The target is an HPt (histidine phosphotransfer) domain-containing protein from Colwelliaceae. The binding site is a helical surface where hydrophobic side chains lie among polar ones.

The target sequence, which may be a single domain of the protein, is: MNYTEQLDVNLLDGYLDSLGQDIVQQMLDLYIEQSKTYIEDIIDSIAQESQVLWQERCHKMKGATGSVGLLTAHAKLVAIEKLPGQWPEKSAFISELNEINKNAVTAFKVWLDSK

The starting design is a 74-residue minibinder: MSPERAARAARELARRLAGYSPLARRMLAFVAERAVSIPDESARRRAEDVAVIIHVGLEGESEEKARRIYSPLR

Computed backbone of the complex, before any changes:
Amino acid sequence: MNYTEQLDVNLLDGYLDSLGQDIVQQMLDLYIEQSKTYIEDIIDSIAQESQVLWQERCHKMKGATGSVGLLTAHAKLVAIEKLPGQWPEKSAFISELNEINKNAVTAFKVWLDSK
Amino acid sequence: MSPERAARAARELARRLAGYSPLARRMLAFVAERAVSIPDESARRRAEDVAVIIHVGLEGESEEKARRIYSPLR
């Protein structure tokens, strides 16, 4: 119900008005599938201790979250994308990102169901 | 838009999107396929606006460059 802080509802309402519920549902389903890959890839960048991979892979997920209006998830990725080194700290960020992403998907589903 | 024109627009959009990321290709294909089916020009222009917004967000390109990609919707 209280999804206005997590979602760019103006953006998503525009998508719904222009494309219809079936297409917006397919966009969500695609995001859910791809977000798992994004998070796995980001975790892999930590295992490799590669700042280049960390930034590239965070950037990729950041773009996707922005495109589907996931404000909280997008803001988290903005905050962490360019943080240098500190690989143990980055592992903690992944736990937070997983929870934020799960909550964002839930919020999107609730928003779409209310339409 | 006629079924024949819609089919040509859909093929051209697929061709133009072939060089973009797999997520961009799939998500924008959903949008493009819906948009070419819209008979009303004004509504089709709004769908074009949506495609541009998604494209800029996913790929980071300028709005002007993104808008040129979707010209077959016109």
């Amino acid at each position: 119900m209280n999804y206005t802080e997590q979602l760019d509802v103006n953006l998503l309402d525009g998508y719904l008005d222009s494309l219809g519920q079936d297409i917006v549902q397919q966009m969500l389903d695609l995001y859910i599938e791809q977000s798992k890959t994004y998070i796995e890839d980001i975790i892999d960048s930590i295992a490799q201790e590669s700042q280049v991979l960390w930034q590239e892979r965070c950037h990729k997920m950041k773009g996707a979250t922005g495109s589907v209006g996931l404000l909280t998830a997008h803001a988290k990725l903005v905050a962490i994308e360019k943080l240098p080194g500190q690989w143990p700290e980055k592992s903690a960020f992944i736990s937070e990102l997983n929870e934020i992403n799960k909550n964002a998907v839930t919020a999107f589903k609730v928003w779409l169901d209310s339409k | 838009m006629s079924p024949e024109r819609a089919a040509r627009a859909a093929r051209e959009l697929a061709r133009r999107l072939a060089g973009y990321s797999p997520l961009a290709r799939r998500m924008l294909a959903f949008v493009a396929e819906r948009a070419v089916s819209i008979p009303d020009e004004s509504a089709r222009r709004r769908a074009e606006d949506v495609a541009v917004i998604i494209h800029v967000g996913l790929e980071g390109e300028s709005e002007e460059k993104a808008r040129r990609i979707y010209s077959p919707l016109r």

The binder's second helix faces the target from L19 to Y38 and also reaches V68, while its third helix meets target Y15, L19, M27, A64 and S67. All structures and outcomes here come from computation, and none reflects a measured affinity. Each trial alters the reference, meaning the best design so far, and is judged against it.

What happens with R26->T + I53->L? Binder R26, in the second helix, rests against target L30 and forms a salt bridge with E33, while binder I53, in the third, only grazes target L11 and Y15. The pair is strongly disfavored by the calculation and is dropped. No reliable complex is modelled, and the effects of the two substitutions cannot be separated.

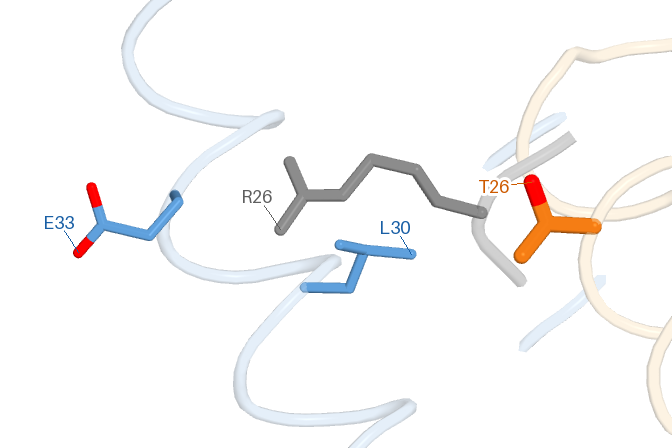
R26->T is shown with the old side chain in gray, the new one in orange, and target L30 and E33 in blue. Dashes in these pictures mark polar contacts in a single prediction; the text counts only contacts that most of the models share.

How does R34->M fare? Binder R34, in the second helix, touches target L19 and I23 and hydrogen-bonds to the L19 backbone. Predicted binding is far weaker, with no dependable placement of the binder, so arginine stays. Methionine is also long and flexible, which suggests that the missing feature is a charged, polar tip.

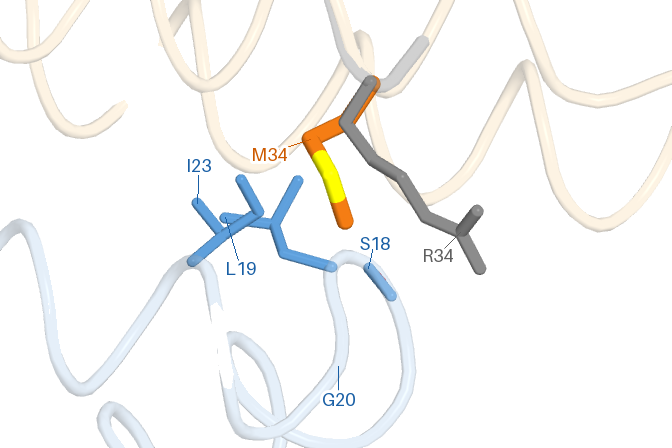
R34->M is overlaid on the reference pose beside target S18, L19, G20 and I23.

What does L58->K do? Binder L58, in the third helix, sits against target A64 and S67, and its backbone hydrogen-bonds to S67. The substitution is predicted to destabilize the complex greatly and is discarded. There is no trustworthy model of the new contacts, but burying a charge against these small, uncharged residues is probably costly.

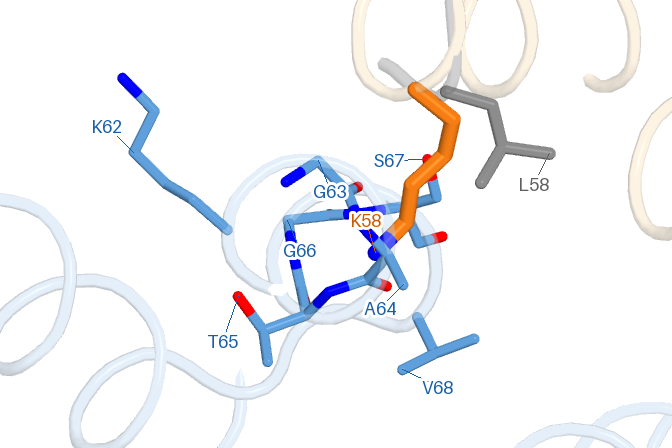
L58->K is laid onto the reference pose, with target residues K62 through V68.

What follows from L23->T + M27->Y? In the second helix, binder L23 contacts target L30, Q34 and Y38, and binder M27 contacts V68 and the target's own M27. The modelled interaction gets much weaker, and the reference stands. The binder has no well-defined position. Threonine may supply too little hydrophobic surface, or tyrosine too much bulk, but this trial cannot distinguish the two.

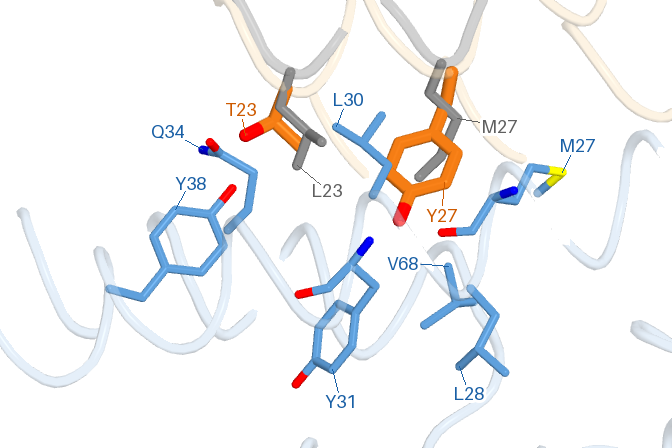
L23->T + M27->Y is superimposed on the reference pose near target M27, L30, Q34, Y38 and V68.

What is the effect of F30->L? Binder F30, in the second helix, lies across target I23, Q26 and L30. The substitution is predicted to be harmless, but brings no gain and is not kept. Leucine retains target I23 and Q26 while losing L30, and binder L58 loses its backbone hydrogen bond to target S67. The aromatic ring appears dispensable.

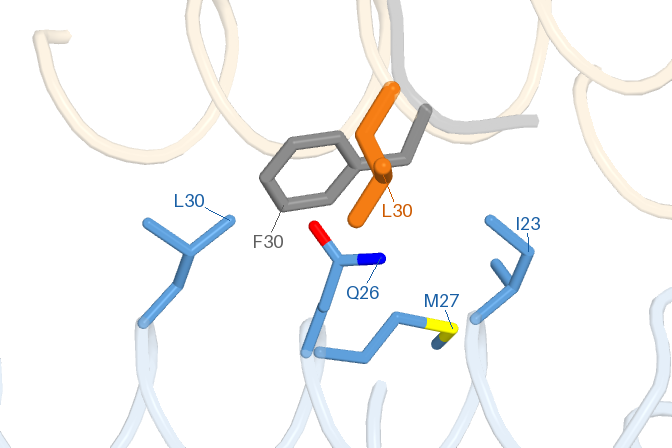
F30->L appears with target I23, Q26, M27 and L30.

How does F30->I + L58->K compare? Binder F30 covers target I23, Q26 and L30, and binder L58 meets target A64 and S67. The calculation heavily disfavors the pair, which yields no reliable complex and is set aside. Since L58->K alone has a similar effect, little can be learned about isoleucine at position 30.

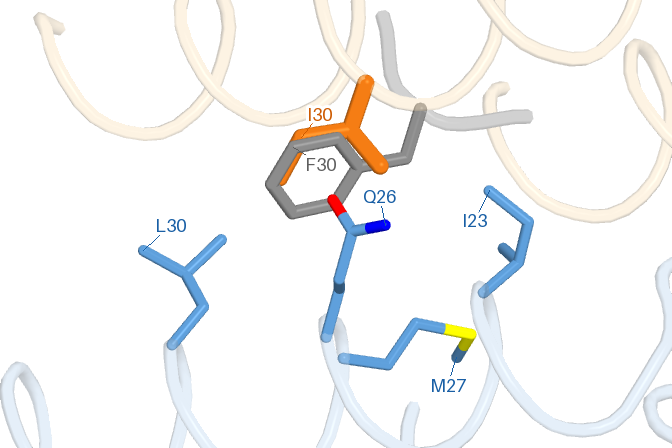
F30->I is drawn beside target I23, Q26, M27 and L30.

What about R26->Y? Binder R26 leans on target L30 and pairs with E33. Predicted binding is much weaker, so the reference is unchanged. The model settles on no clear arrangement. Tyrosine both removes the charge and adds a broad, rigid ring, which may be hard to accommodate here.

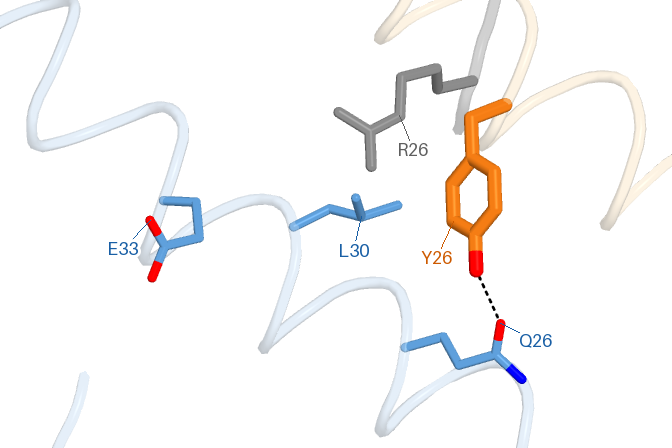
R26->Y is seen with target Q26, L30 and E33.

What comes of V50->L? Binder V50, in the third helix, fits against target Y15 and L19. This substitution is predicted to be very harmful and is not adopted. No convincing bound structure emerges. Both side chains are hydrophobic, so the likely difficulty is leucine's longer reach in a confined space.

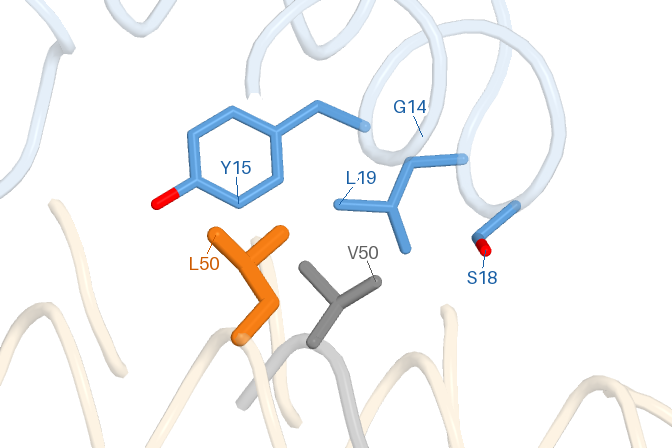
V50->L is shown near target G14, Y15, S18 and L19.

How does the design respond to F30->V? The binder's F30 ring spans target I23, Q26 and L30. The modelled interaction gets stronger, and this variant becomes the reference. Valine keeps target I23 and Q26, and neighboring binder V31 gains a contact with target M27. Since leucine makes little difference, the still shorter valine may be what lets the helix settle more snugly.

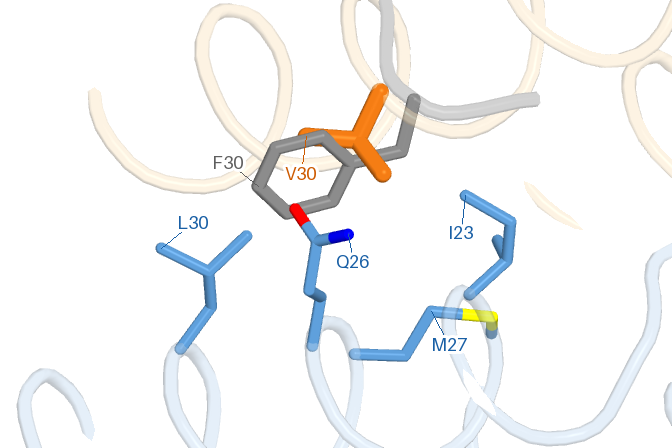
F30->V is pictured with target I23, Q26, M27 and L30.

What does L58->I bring? In the new reference, binder L58 lies against target A64 and S67. The substitution is predicted to destabilize the complex severely, and leucine is retained. The new contacts cannot be read with confidence. Isoleucine matches leucine in size but branches nearer the backbone, so this result and the lysine result together suggest a need for leucine's particular shape.

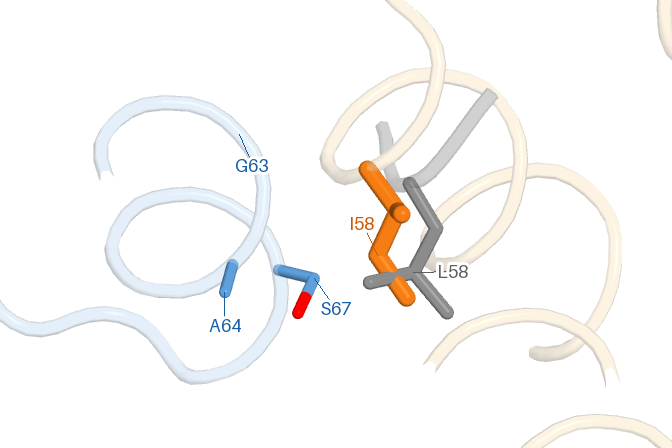
L58->I appears alongside target G63, A64 and S67.

How does M27->Y fare alone? Binder M27 now touches target M27, L30 and V68. Predicted binding is weaker, and methionine stays. Tyrosine keeps these neighbors and adds a hydrogen bond to the backbone of target M27, but binder V31 loses contact with that residue. The ring may disturb nearby packing by more than the bond repays. The larger loss with L23->T + M27->Y hints that threonine adds its own cost, although the references differ.

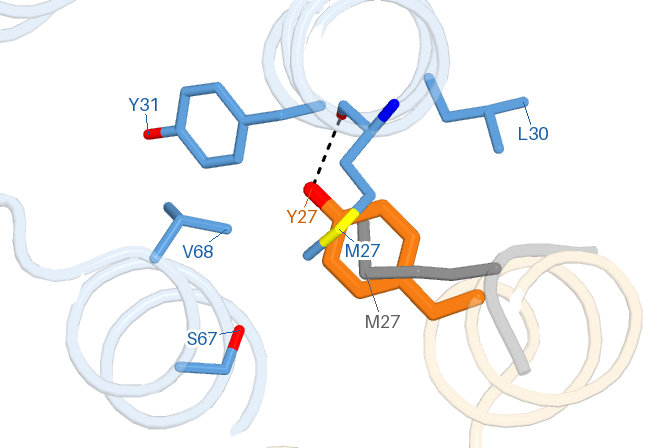
Binder M27->Y is drawn among target M27, L30, Y31, S67 and V68.

What is the result of M27->F? The same binder methionine, lying among target M27, L30 and V68, is replaced. This variant is disfavored by the calculation and is left behind. Phenylalanine touches target L30, Y31 and V68, while binder L23, V30 and V31 lose their contacts with target L30, Q26 and M27, respectively. Both aromatic results suggest that a flexible chain fits here better than a ring.

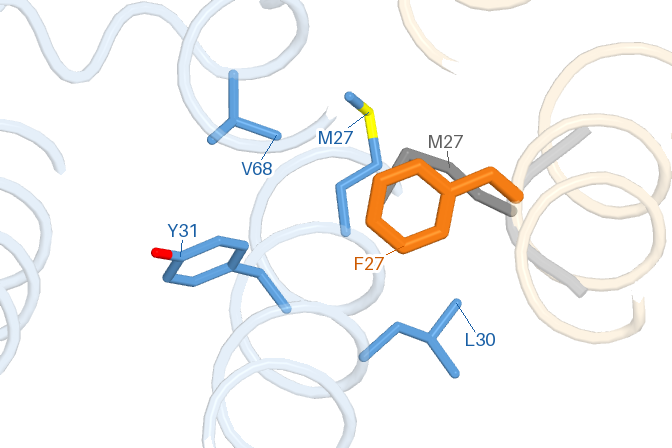
Binder M27->F is shown with target M27, L30, Y31 and V68.

Where does R46->L + G57->A lead? Both binder positions lie in the third helix, where R46 brushes target S18 and G57 lightly meets target G63 and S67. The modelled interaction gets far weaker, and neither substitution is kept. The binder cannot be placed reliably. An added methyl group might crowd target S67, or losing arginine might matter, but neither cause is isolated.

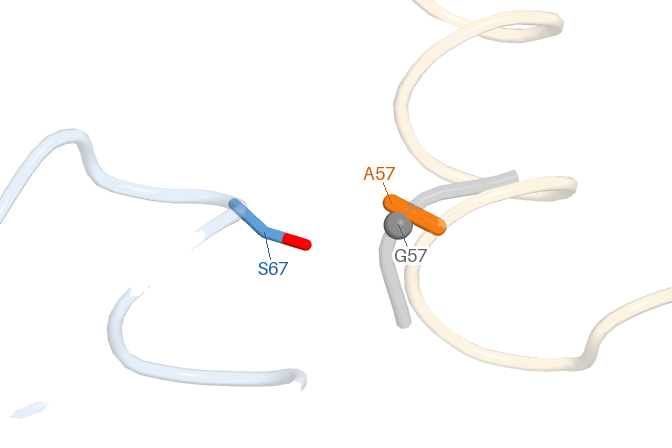
G57->A is overlaid on the reference pose next to target S67.

What happens with A35->I? Binder A35, in the second helix, makes no consistent contact with the target. Predicted binding is far stronger, making this the new reference. Isoleucine has no steady partner on the target either, and binder V31 loses its contact with target M27, so the contacts do not explain the gain. Better packing within the binder is one possibility.

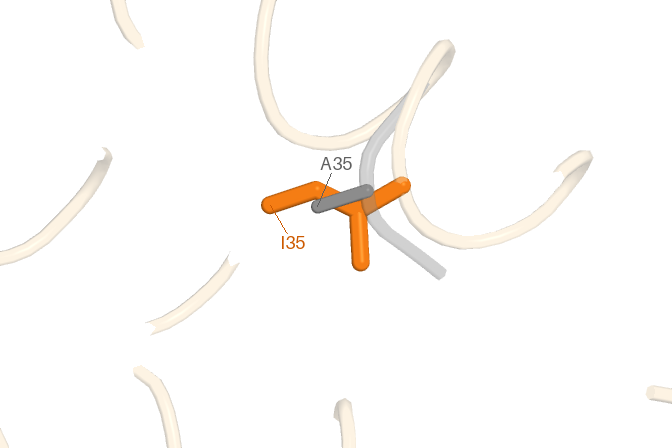
A35->I is shown with no target residue close enough to draw.

How does R26->N compare? Binder R26 still contacts target L30 and forms its salt bridge with E33. Predicted binding is about the same, so the reference keeps arginine. Asparagine preserves the L30 contact without the salt bridge, and binder L23 loses a contact with target A64. The charge pair seems dispensable in this background, which points toward bulk as tyrosine's problem, though tyrosine is tested on an earlier reference.

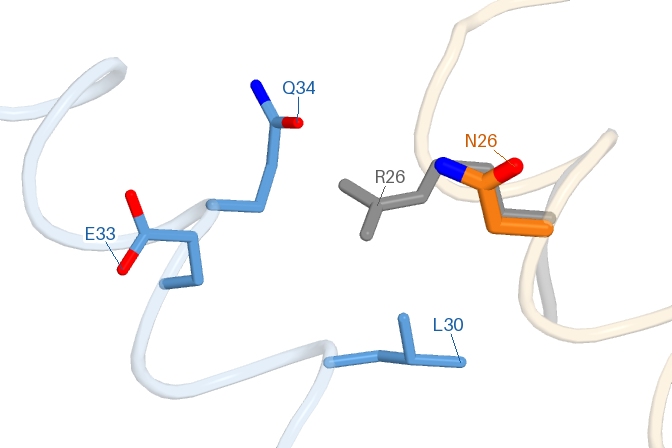
R26->N is pictured near target L30, E33 and Q34.

What does R34->K do? Binder R34 runs along target L19 and I23 and donates a hydrogen bond to the L19 backbone. The modelled interaction is essentially unchanged, and the substitution is not carried forward. Lysine keeps both neighbors but lacks the hydrogen bond. Set beside the methionine result, this suggests that a long, positively charged side chain matters more than that particular bond.

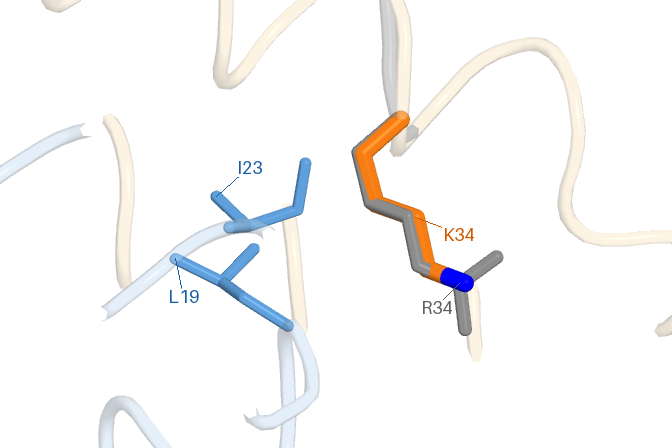
R34->K is seen beside target L19 and I23.

What comes of P22->R + E48->I? Binder P22, in the second helix, just reaches target Q34, and binder E48, in the third, has no persistent target contact. The pair is predicted to be helpful, and both substitutions enter the reference. R22 only skims target E33 and Q34, I48 still lacks a steady partner, and binder V31 regains target M27. Attraction toward E33 or altered packing within the binder could contribute, but neither substitution can be credited alone.

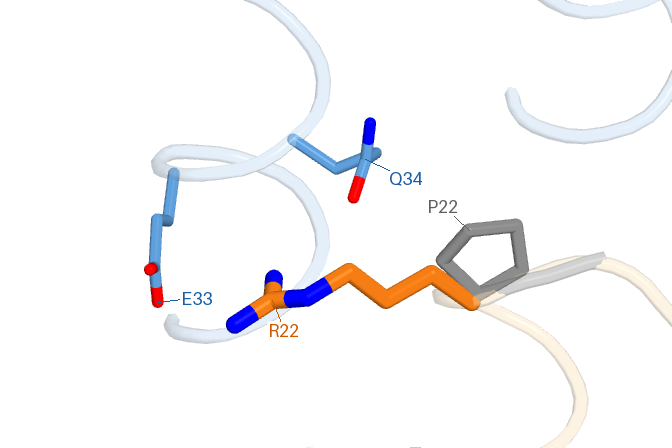
P22->R is drawn with target E33 and Q34.

What is the effect of V50->A? Binder V50 now contacts target Y15, S18 and L19. The calculation neither favors nor disfavors the substitution appreciably, and valine remains. Alanine keeps Y15 and L19 but loses S18, while binder I53 gains a contact with target Y15. Given the leucine result, this position seems to tolerate shrinking better than growing.

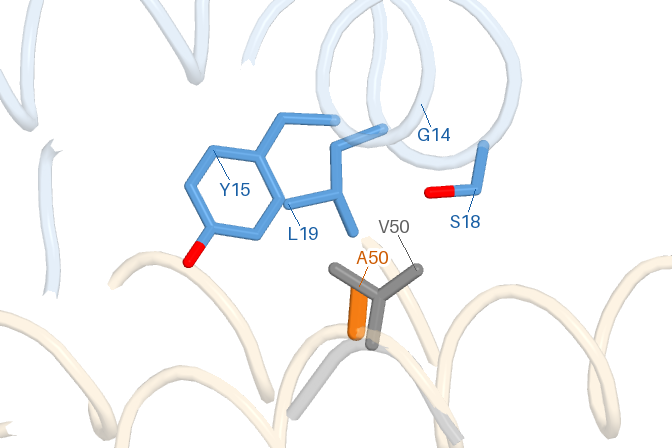
V50->A appears with target G14, Y15, S18 and L19.

How does R26->T + I54->Q fare? Binder R26 meets target L30 and E33, and binder I54, in the third helix, nestles against target Y15 and M27. The pair is predicted to destabilize the complex greatly and is rejected. No dependable structure results. Because asparagine is tolerated at position 26, suspicion falls on placing polar glutamine in a hydrophobic patch. However, threonine is never tested alone, and both pairs containing R26->T do poorly.

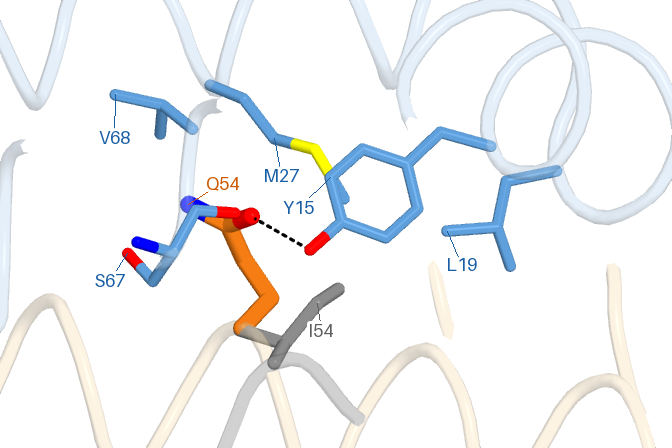
I54->Q is shown among target Y15, L19, M27, S67 and V68.

The best design overall carries F30->V + A35->I + P22->R + E48->I. Its interface is modelled with confidence, and its predicted binding is far stronger than that of the start.

Its sequence is: MSPERAARAARELARRLAGYSRLARRMLAVVAERIVSIPDESARRRAIDVAVIIHVGLEGESEEKARRIYSPLR

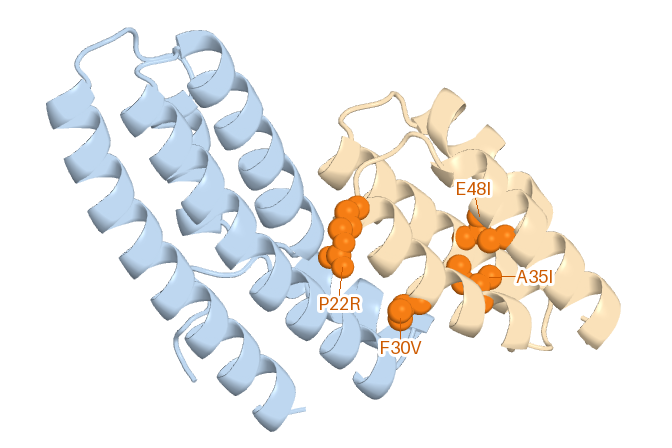
The whole final complex shows the target in pale blue and the binder in pale orange, with side chains that differ from the start as orange spheres.

Against this target, the predictions favor two helices presenting closely fitted, mostly aliphatic side chains. On the binder's second helix, that means leucine at 23 against target L30, Q34, Y38 and A64, flexible methionine at 27 against target M27 and V68, and compact valine at 30 against target I23 and Q26. Binder V31, never varied, meets target L19 and M27. On the third helix, the favored residues are valine or alanine at 50 near target Y15 and L19, probably a hydrophobic residue such as isoleucine at 54, and leucine at 58 against target A64 and S67.

Around this core, the predictions favor arginine or lysine at binder position 34 and accept arginine or asparagine at 26. They also favor isoleucine at 35, and R22 together with I48, although these make little direct contact. They argue against aromatic rings at 27, tyrosine at 26, methionine at 34, leucine at 50, and lysine or isoleucine at 58. L23->T, R26->T, R46->L, I53->L, I54->Q and G57->A call for caution, since each appears only in disfavored pairs.